A binder for this site on the DUF4019 domain-containing protein from Flavobacterium has to satisfy a surface of mixed chemistry. Greasy side chains on the target's helices and strands lie among charged and polar ones, so covering the former risks taking water away from the latter.

The target sequence is: MKTRIFRCASLFLLILLSACQFNSTYSNREEDKAEAEAVVEDFYAALRTKDYEKTVPFLSESFLEVSNKADLFQFYAKNDEVLGEIENYTLRDWKSNVVMGTNPRSEYLLVYDVKRPNYDSEEIFTLTKIDDKVQILGYRVNSPDYESTRSRSAKPLQ

The starting design, a 65-residue minibinder, is: MDLKEQIKFLLGKKKGKGPYPFYQPANKEEGEEVLKVLEEDDDEEYAKARKILIKKIKIFLRLYQ

Backbone model:
Amino acid sequence: MKTRIFRCASLFLLILLSACQFNSTYSNREEDKAEAEAVVEDFYAALRTKDYEKTVPFLSESFLEVSNKADLFQFYAKNDEVLGEIENYTLRDWKSNVVMGTNPRSEYLLVYDVKRPNYDSEEIFTLTKIDDKVQILGYRVNSPDYESTRSRSAKPLQ
Amino acid sequence: MDLKEQIKFLLGKKKGKGPYPFYQPANKEEGEEVLKVLEEDDDEEYAKARKILIKKIKIFLRLYQ
Repeated sequence: MKTRIFRCASLFLLILLSACQFNSTYSNREEDKAEAEAVVEDFYAALRTKDYEKTVPFLSESFLEVSNKADLFQFYAKNDEVLGEIENYTLRDWKSNVVMGTNPRSEYLLVYDVKRPNYDSEEIFTLTKIDDKVQILGYRVNSPDYESTRSRSAKPLQ
Repeated sequence: MDLKEQIKFLLGKKKGKGPYPFYQPANKEEGEEVLKVLEEDDDEEYAKARKILIKKIKIFLRLYQ
């Protein structure tokens, strides 16, 4: 009698352990947006002071594995030279997706309107969370007004 | 330059430049086209850069409306 009760409890426990594999998905929450915004604000602070080395802690390891730091810093400097230095920036659009559970992931897309003396830019951030830290995976600077003066549209692979 | 050649440049397969880490698609259609070419590529020399770029494009495509 006790042996049958223990067998049933063991089977029920195994079923419960299998049912504990779940993920909760949270999309477009203000708190997740705010977490990503805080990282971008620190990144912009480093750019605006021209302390380019201070941008590095906000970049994901996978970004840095495929980027030469010298090329990255030349990219920053070239944007300031061509478009002008960042005067102001405003979050225009954002999306987020946070999955919690046994296979967690957090993904963020932030789009800024950026005021610059020569040409304004649209600046797009792709971020992810690794080891509980939100980090920049991708950063793109678009300037449609500058691109139109060159009589060439932006190609995917400029 | 066609799309396949542009992706070889992004993956650093062209002499003189490494991977193009700042690339992001301008829209969903561009991202889907680039992702298809990247997923069909099997060049082992650039497999790590390709994986990183695929991850970024997939995040963009999931989140871009």

The binder reaches the target with a loop, including F22 and Q24, and with its third helix, from K48 to L63. Each design mutates the incumbent, the best binder so far. All structures, and all verdicts on whether binding rises, falls or holds, are computed rather than measured.

Problem. In what direction, if any, is Q24V predicted to move binding?

Solution. In neither direction, so the incumbent stays. In the binder's loop, Q24 hydrogen bonds to the target's T126 and I124 backbone, and its own backbone bonds to R140. Valine keeps only the last of these but rests against the target's I124, T126 and G138 to R140. The added packing may offset the lost polar bonds.

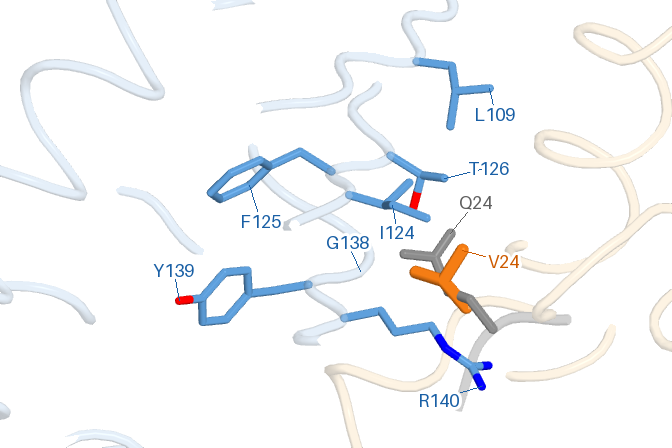
Q24V beside the target's I124, T126 and R140, with the old side chain gray, the new one orange and target residues blue. These views use one predicted model apiece and draw its polar contacts as dashes; a bond that most other predictions lack is treated as absent in the text.

Problem. Is a design with both F22I and A26L expected to bind more tightly or more loosely than the incumbent?

Solution. Far more tightly, and both loop mutations are carried forward. F22 lies against the target's F63, L72 and F75. Isoleucine exchanges F75 for Y139 and forms a backbone-to-backbone hydrogen bond with it, while the binder's Q24 also gains Y139. A26 only grazes the target's R140, whereas leucine reaches N142. The loop seems better seated on the strand, though the credit cannot be divided between the mutations.

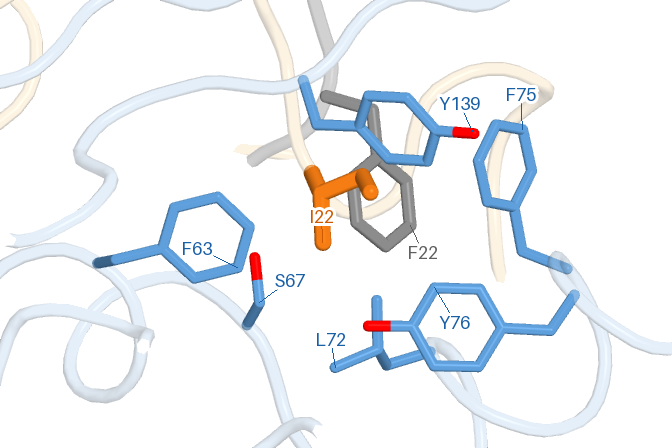
F22I among the target's F63, L72, F75 and Y139.

Problem. Comment on whether P21S favours or disfavours predicted binding.

Solution. It disfavours binding. In the incumbent's loop, P21 sits against the target's D71 and F75 and makes a backbone hydrogen bond to S67. Serine merely brushes V66 and S67. Proline's ring probably supplies both a nonpolar surface and a stiffness that serine lacks.

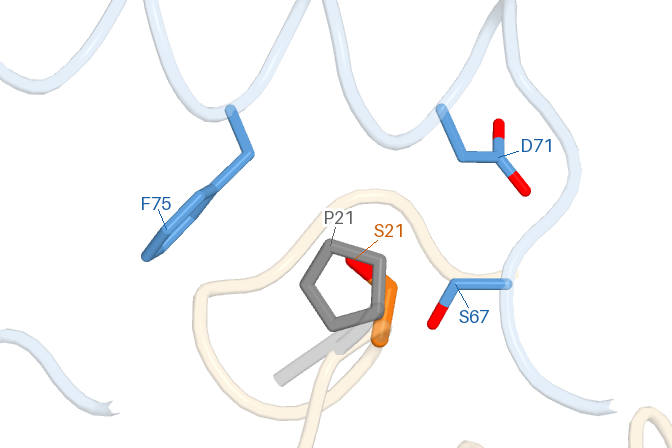
P21S near the target's S67, D71 and F75.

Problem. Describe the predicted binding consequence of L26K.

Solution. Decline, and a large one. The loop's leucine rests on the target's N142, but lysine hardly meets N142 or R140. The binder's Q24 also loses the target's I124, and its L63 loses S96. A flexible, positive side chain is plausibly a poor neighbour for the positive R140.

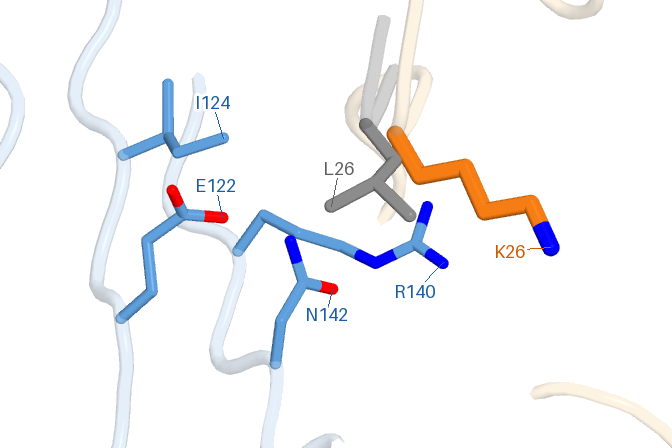
L26K near the target's R140 and N142.

Problem. Which way, if any, does I59L move computed binding?

Solution. Downward. From the binder's third helix, either side chain lies against the target's E107 and T126. The contacts do not explain the loss, though moving the branch point may alter the fit.

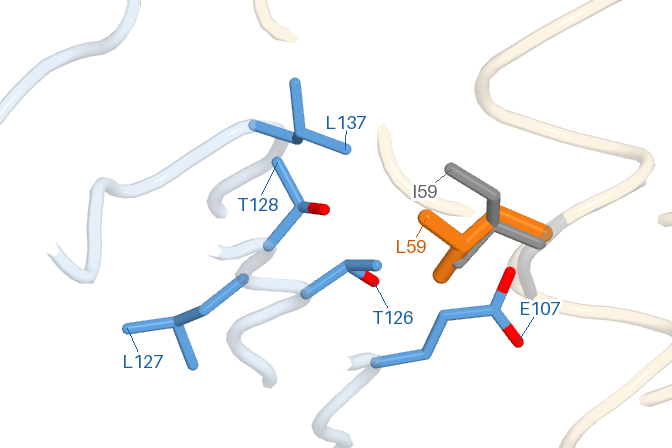
I59L facing the target's E107 and T126.

Problem. Would you expect the L26I design to bind more tightly or more loosely?

Solution. More loosely, by prediction. Isoleucine keeps leucine's contact with the target's N142 and adds I124 and R140, but the binder's P21 leaves the target's F75. Branching next to the backbone may disturb the loop, costing more than the added contacts return.

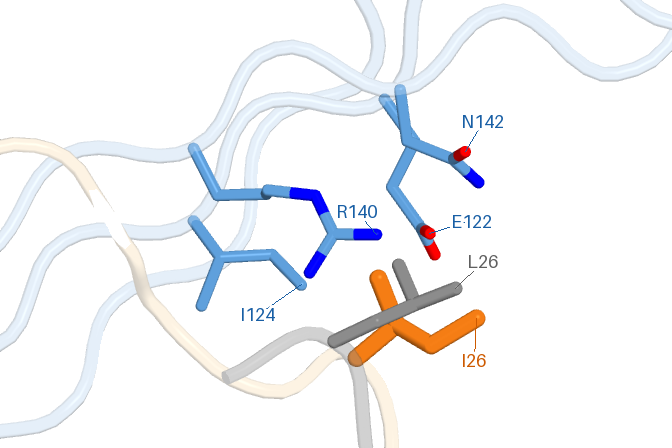
L26I beside the target's I124, R140 and N142.

Problem. Does L63F favour or disfavour modelled binding?

Solution. It favours binding, and this design becomes the incumbent. Near the end of the binder's third helix, L63 covers the target's S96, E107, Y108 and L109. Phenylalanine keeps these and reaches K95, while the binder's I59 moves from the target's T126 to L137. A broad, flat ring probably covers this stretch of strands more fully.

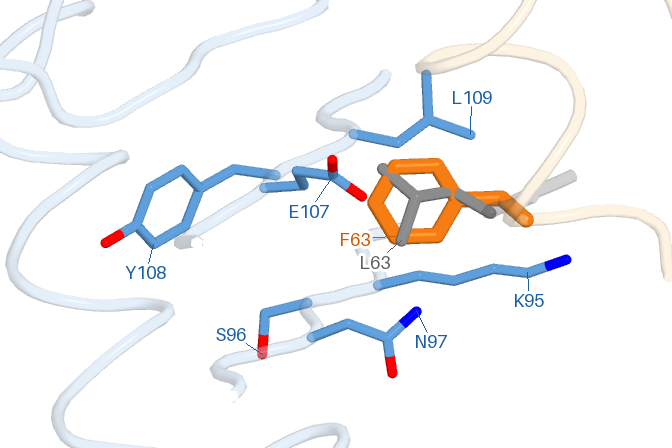
L63F against the target's K95, S96, E107, Y108 and L109.

Problem. Sum up the predicted effect of Y23A.

Solution. Improvement, so the alanine is kept. The loop's Y23 only skims the target's G138 and R140, and alanine has no lasting contact at all. The binder's I22 also loses the target's L72. These changes do not account for the gain; perhaps removing a bulky, little-used ring lets the loop settle.

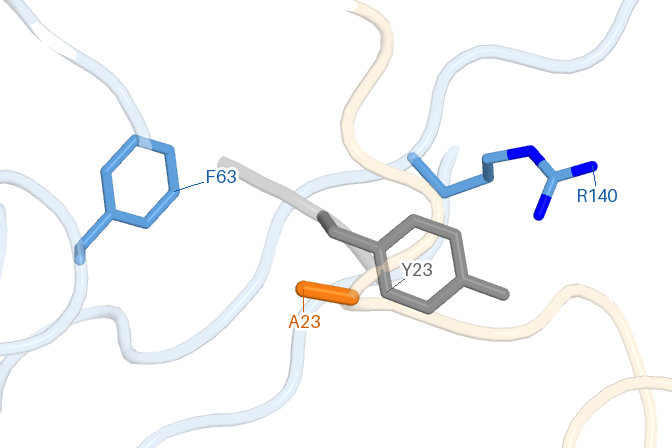
Y23A near the target's F63 and R140.

Problem. In what direction, if any, would E30H move predicted binding?

Solution. Sharply downward. E30, in the binder's second helix, forms a salt bridge with the target's R140. Histidine cannot supply the negative charge, and the design yields no reliable bound arrangement from which to read new contacts.

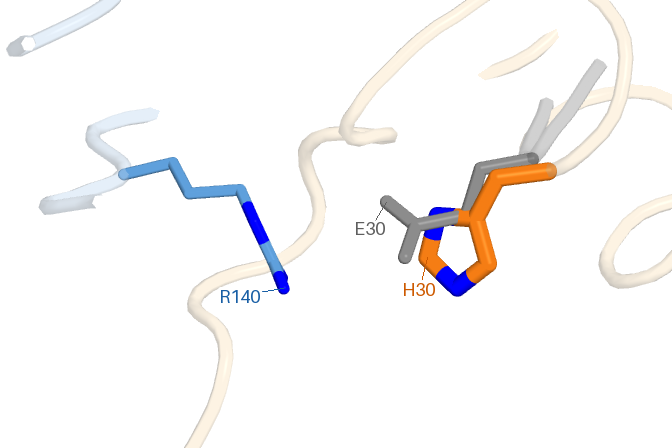
E30H with the target's R140.

Problem. Is the E30S design predicted to bind more tightly or more loosely than the incumbent?

Solution. Far more loosely. Serine is short and neutral, so the salt bridge to the target's R140 is forfeited, and the binder again cannot be placed with confidence. Since a ring and a small polar group fare alike, the missing charge is the likely cause.

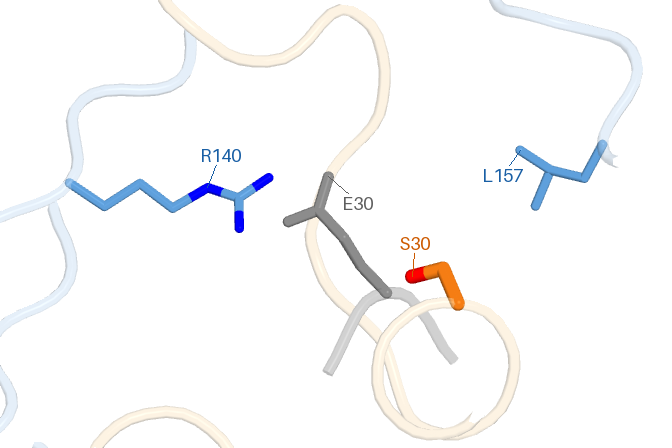
E30S with the target's R140 and L157.

Problem. Comment on what P25L does to computed binding.

Solution. It strongly disfavours binding. The loop's P25 makes only glancing contact with the target's I124 and R140, yet leucine leaves no trustworthy model of the complex. Proline restricts the backbone, so its job may be to position its neighbours Q24 and L26.

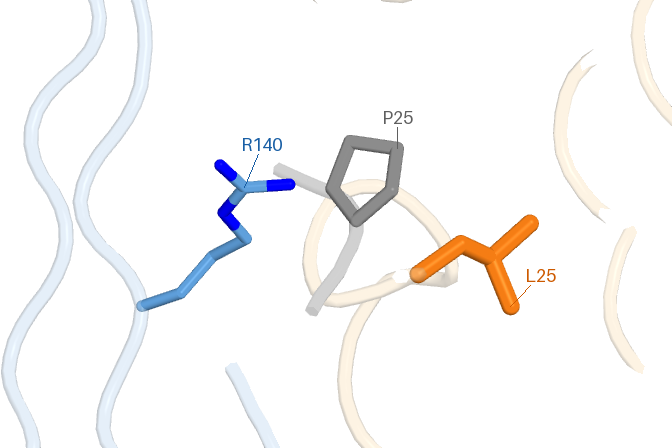
P25L near the target's R140.

Problem. What verdict describes the predicted consequence of Q24M together with L26W?

Solution. Decline, by a wide margin. Methionine retains much of Q24's packing and the backbone bond to the target's R140, but loses the hydrogen bond to T126. Tryptophan spreads beyond the target's N142 to E122, I124 and R140, and the binder shifts. The loop may struggle to accommodate this bulk, but neither mutation can be blamed alone.

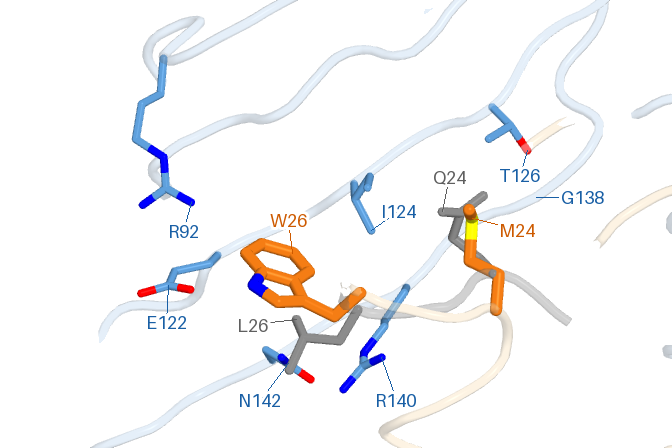
Q24M and L26W among the target's E122, I124, T126, R140 and N142.

Problem. Which way, if any, is R62Y expected to move binding?

Solution. Steeply downward. R62, on the binder's third helix, forms a salt bridge with the target's E107 despite the like charge of R105 nearby. Tyrosine gives this up and leans on the target's N97, as the binder's F63 now does, while I59 returns from L137 to T126. The bridge appears to be worth more than relief from the repulsion.

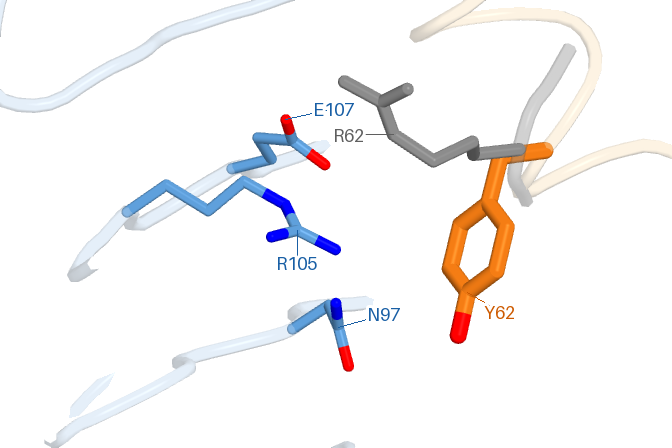
R62Y near the target's N97, R105 and E107.

Problem. Does the L26Y design bind more tightly or more loosely in the prediction?

Solution. More loosely. Like leucine, tyrosine rests on the target's N142, and it adds packing on I124 and E122 and a hydrogen bond to E122. The contacts alone do not explain the drop. As with isoleucine, touching more of the target does not make a better occupant of this loop position.

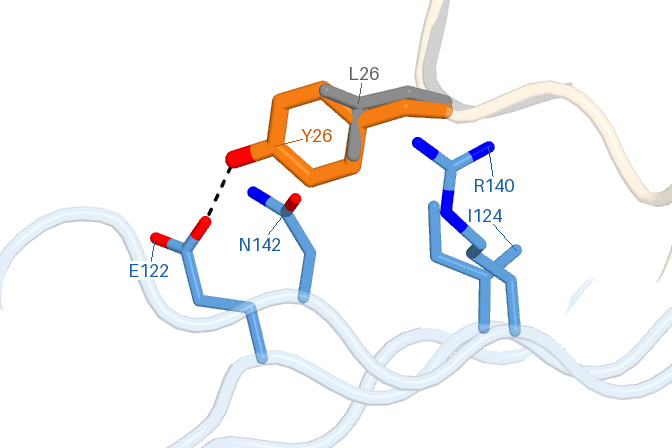
L26Y beside the target's E122, I124 and N142.

Problem. Comment on whether Q24M with L26A favours or disfavours predicted binding.

Solution. The pair strongly disfavours it. Methionine again lies along the target's strands without glutamine's hydrogen bond to T126. Alanine is too short to do more than graze N142, I124 and R140, and the binder's F60 loses the target's L109. Methionine is never tested alone, and valine drops the same bond without penalty, so the cause remains uncertain.

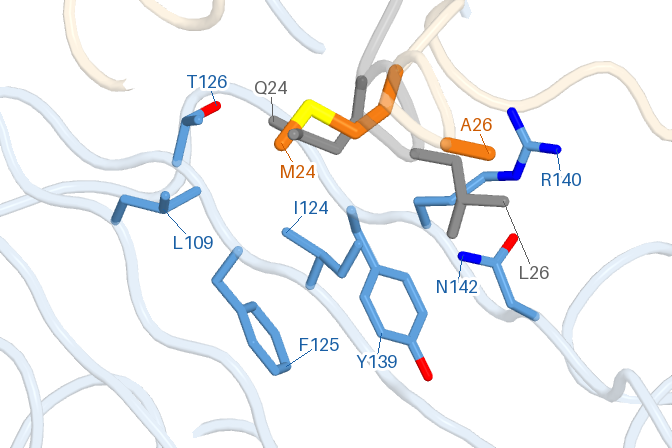
Q24M and L26A near the target's I124, T126, R140 and N142.

Problem. Give the modelled consequence of F63Y.

Solution. Decline, and a severe one. The added hydroxyl comes with a hydrogen bond to the target's E107, but the ring leaves S96 and Y108, picks up N97, and the binder shifts. The binder's K48 gains a salt bridge to the target's E65 and its K55 meets L137, yet its Q24 loses the bonds to T126 and R140. Accommodating a polar tip on the helix seems to unseat the loop.

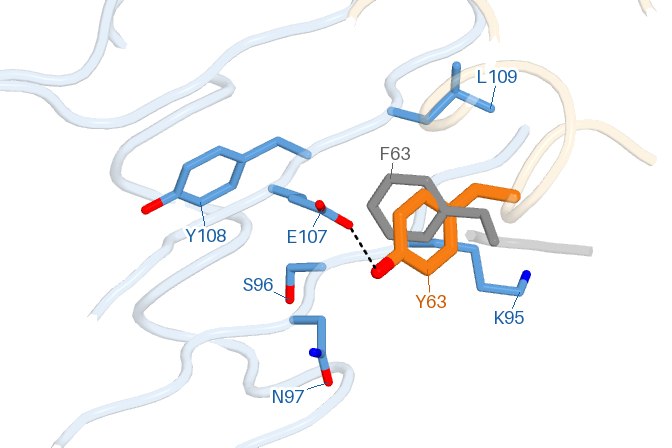
F63Y among the target's K95, N97, E107 and L109.

Problem. In what direction, if any, would L26H and F60M together move computed binding?

Solution. Far downward. In the loop, histidine abandons the target's N142 and scarcely reaches Q158. On the third helix, methionine meets T126 where phenylalanine covered L109. The binder shifts, its K48 gaining a salt bridge to the target's E65 while its Q24 loses Y139 and its Y64 loses L109. Uncovering the greasy L109 may matter, but the mutations' effects cannot be separated.

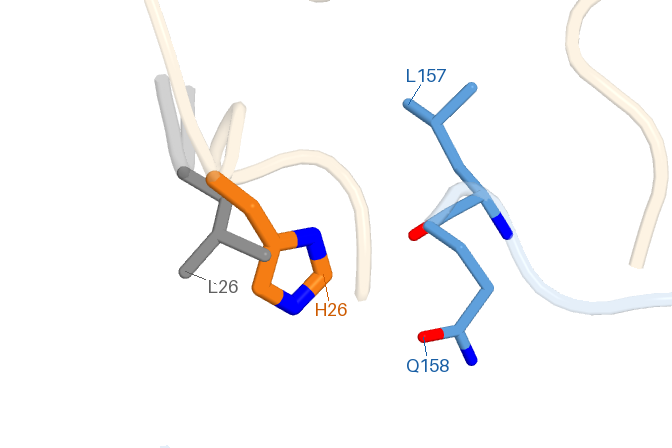
L26H near the target's L157 and Q158, with the old binder laid onto the new pose.

Problem. Is the P25W design expected to bind more tightly or more loosely than the incumbent?

Solution. Far more loosely. Where proline just skims the target's I124 and R140, tryptophan makes a backbone hydrogen bond to R140, and the binder moves. Its I59 regains the target's T126, but its Q24 loses I124, G138 and the hydrogen bond to T126. Together with the leucine result, this suggests that proline keeps the loop in register.

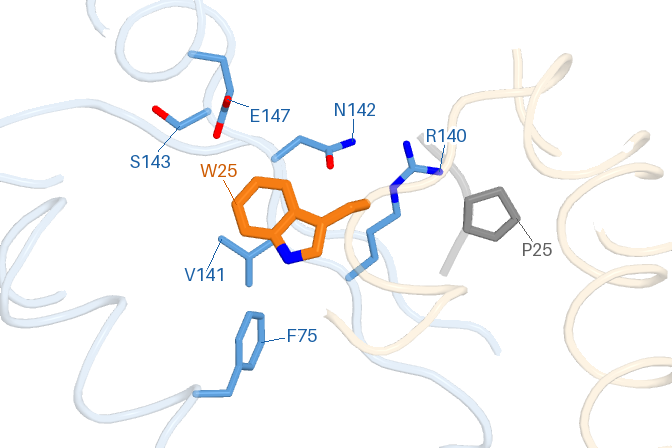
P25W near the target's R140, V141 and N142, with the old binder laid onto the new pose.

The best design overall carries F22I, Y23A, A26L and L63F. It is predicted to bind far better than the start, with a confidently modelled interface.

Its sequence is: MDLKEQIKFLLGKKKGKGPYPIAQPLNKEEGEEVLKVLEEDDDEEYAKARKILIKKIKIFLRFYQ

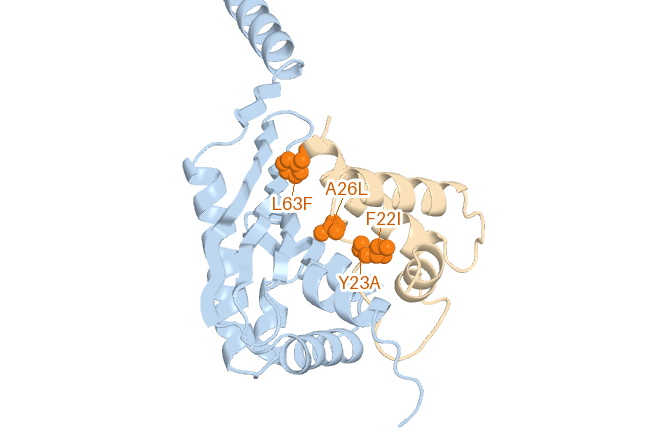
The final complex, with the target pale blue, the binder pale orange and the side chains that differ from the start as orange spheres.

The predictions favour a binder that lays a well-shaped loop along the target's G138 to N142. That means proline at 21 and 25, a small residue at 23, and leucine at 26 against N142. At 24, glutamine bonds to the target's T126 and R140, although valine does about as well at an earlier stage. Isoleucine at 22 is supported only together with L26, and has no clear target contact in the final model.

On the third helix, the predictions favour isoleucine at 59 and phenylalanine at 63, whose nonpolar ring covers the target's K95, S96 and E107 to L109. The binder's F60 and Y64 also cover L109, its I52 and L53 meet V66, and its K56 holds L137, though none of these is tested alone. Opposite charges appear to anchor both regions, with the binder's E30 paired to the target's R140 and its R62 to E107.

The changes to avoid, by these predictions, are removing either salt bridge, replacing the prolines at 21 or 25, adding a hydroxyl to the ring at 63, and trading leucine at 26 for a positive, aromatic or differently branched side chain, even when the exchange offers extra contacts.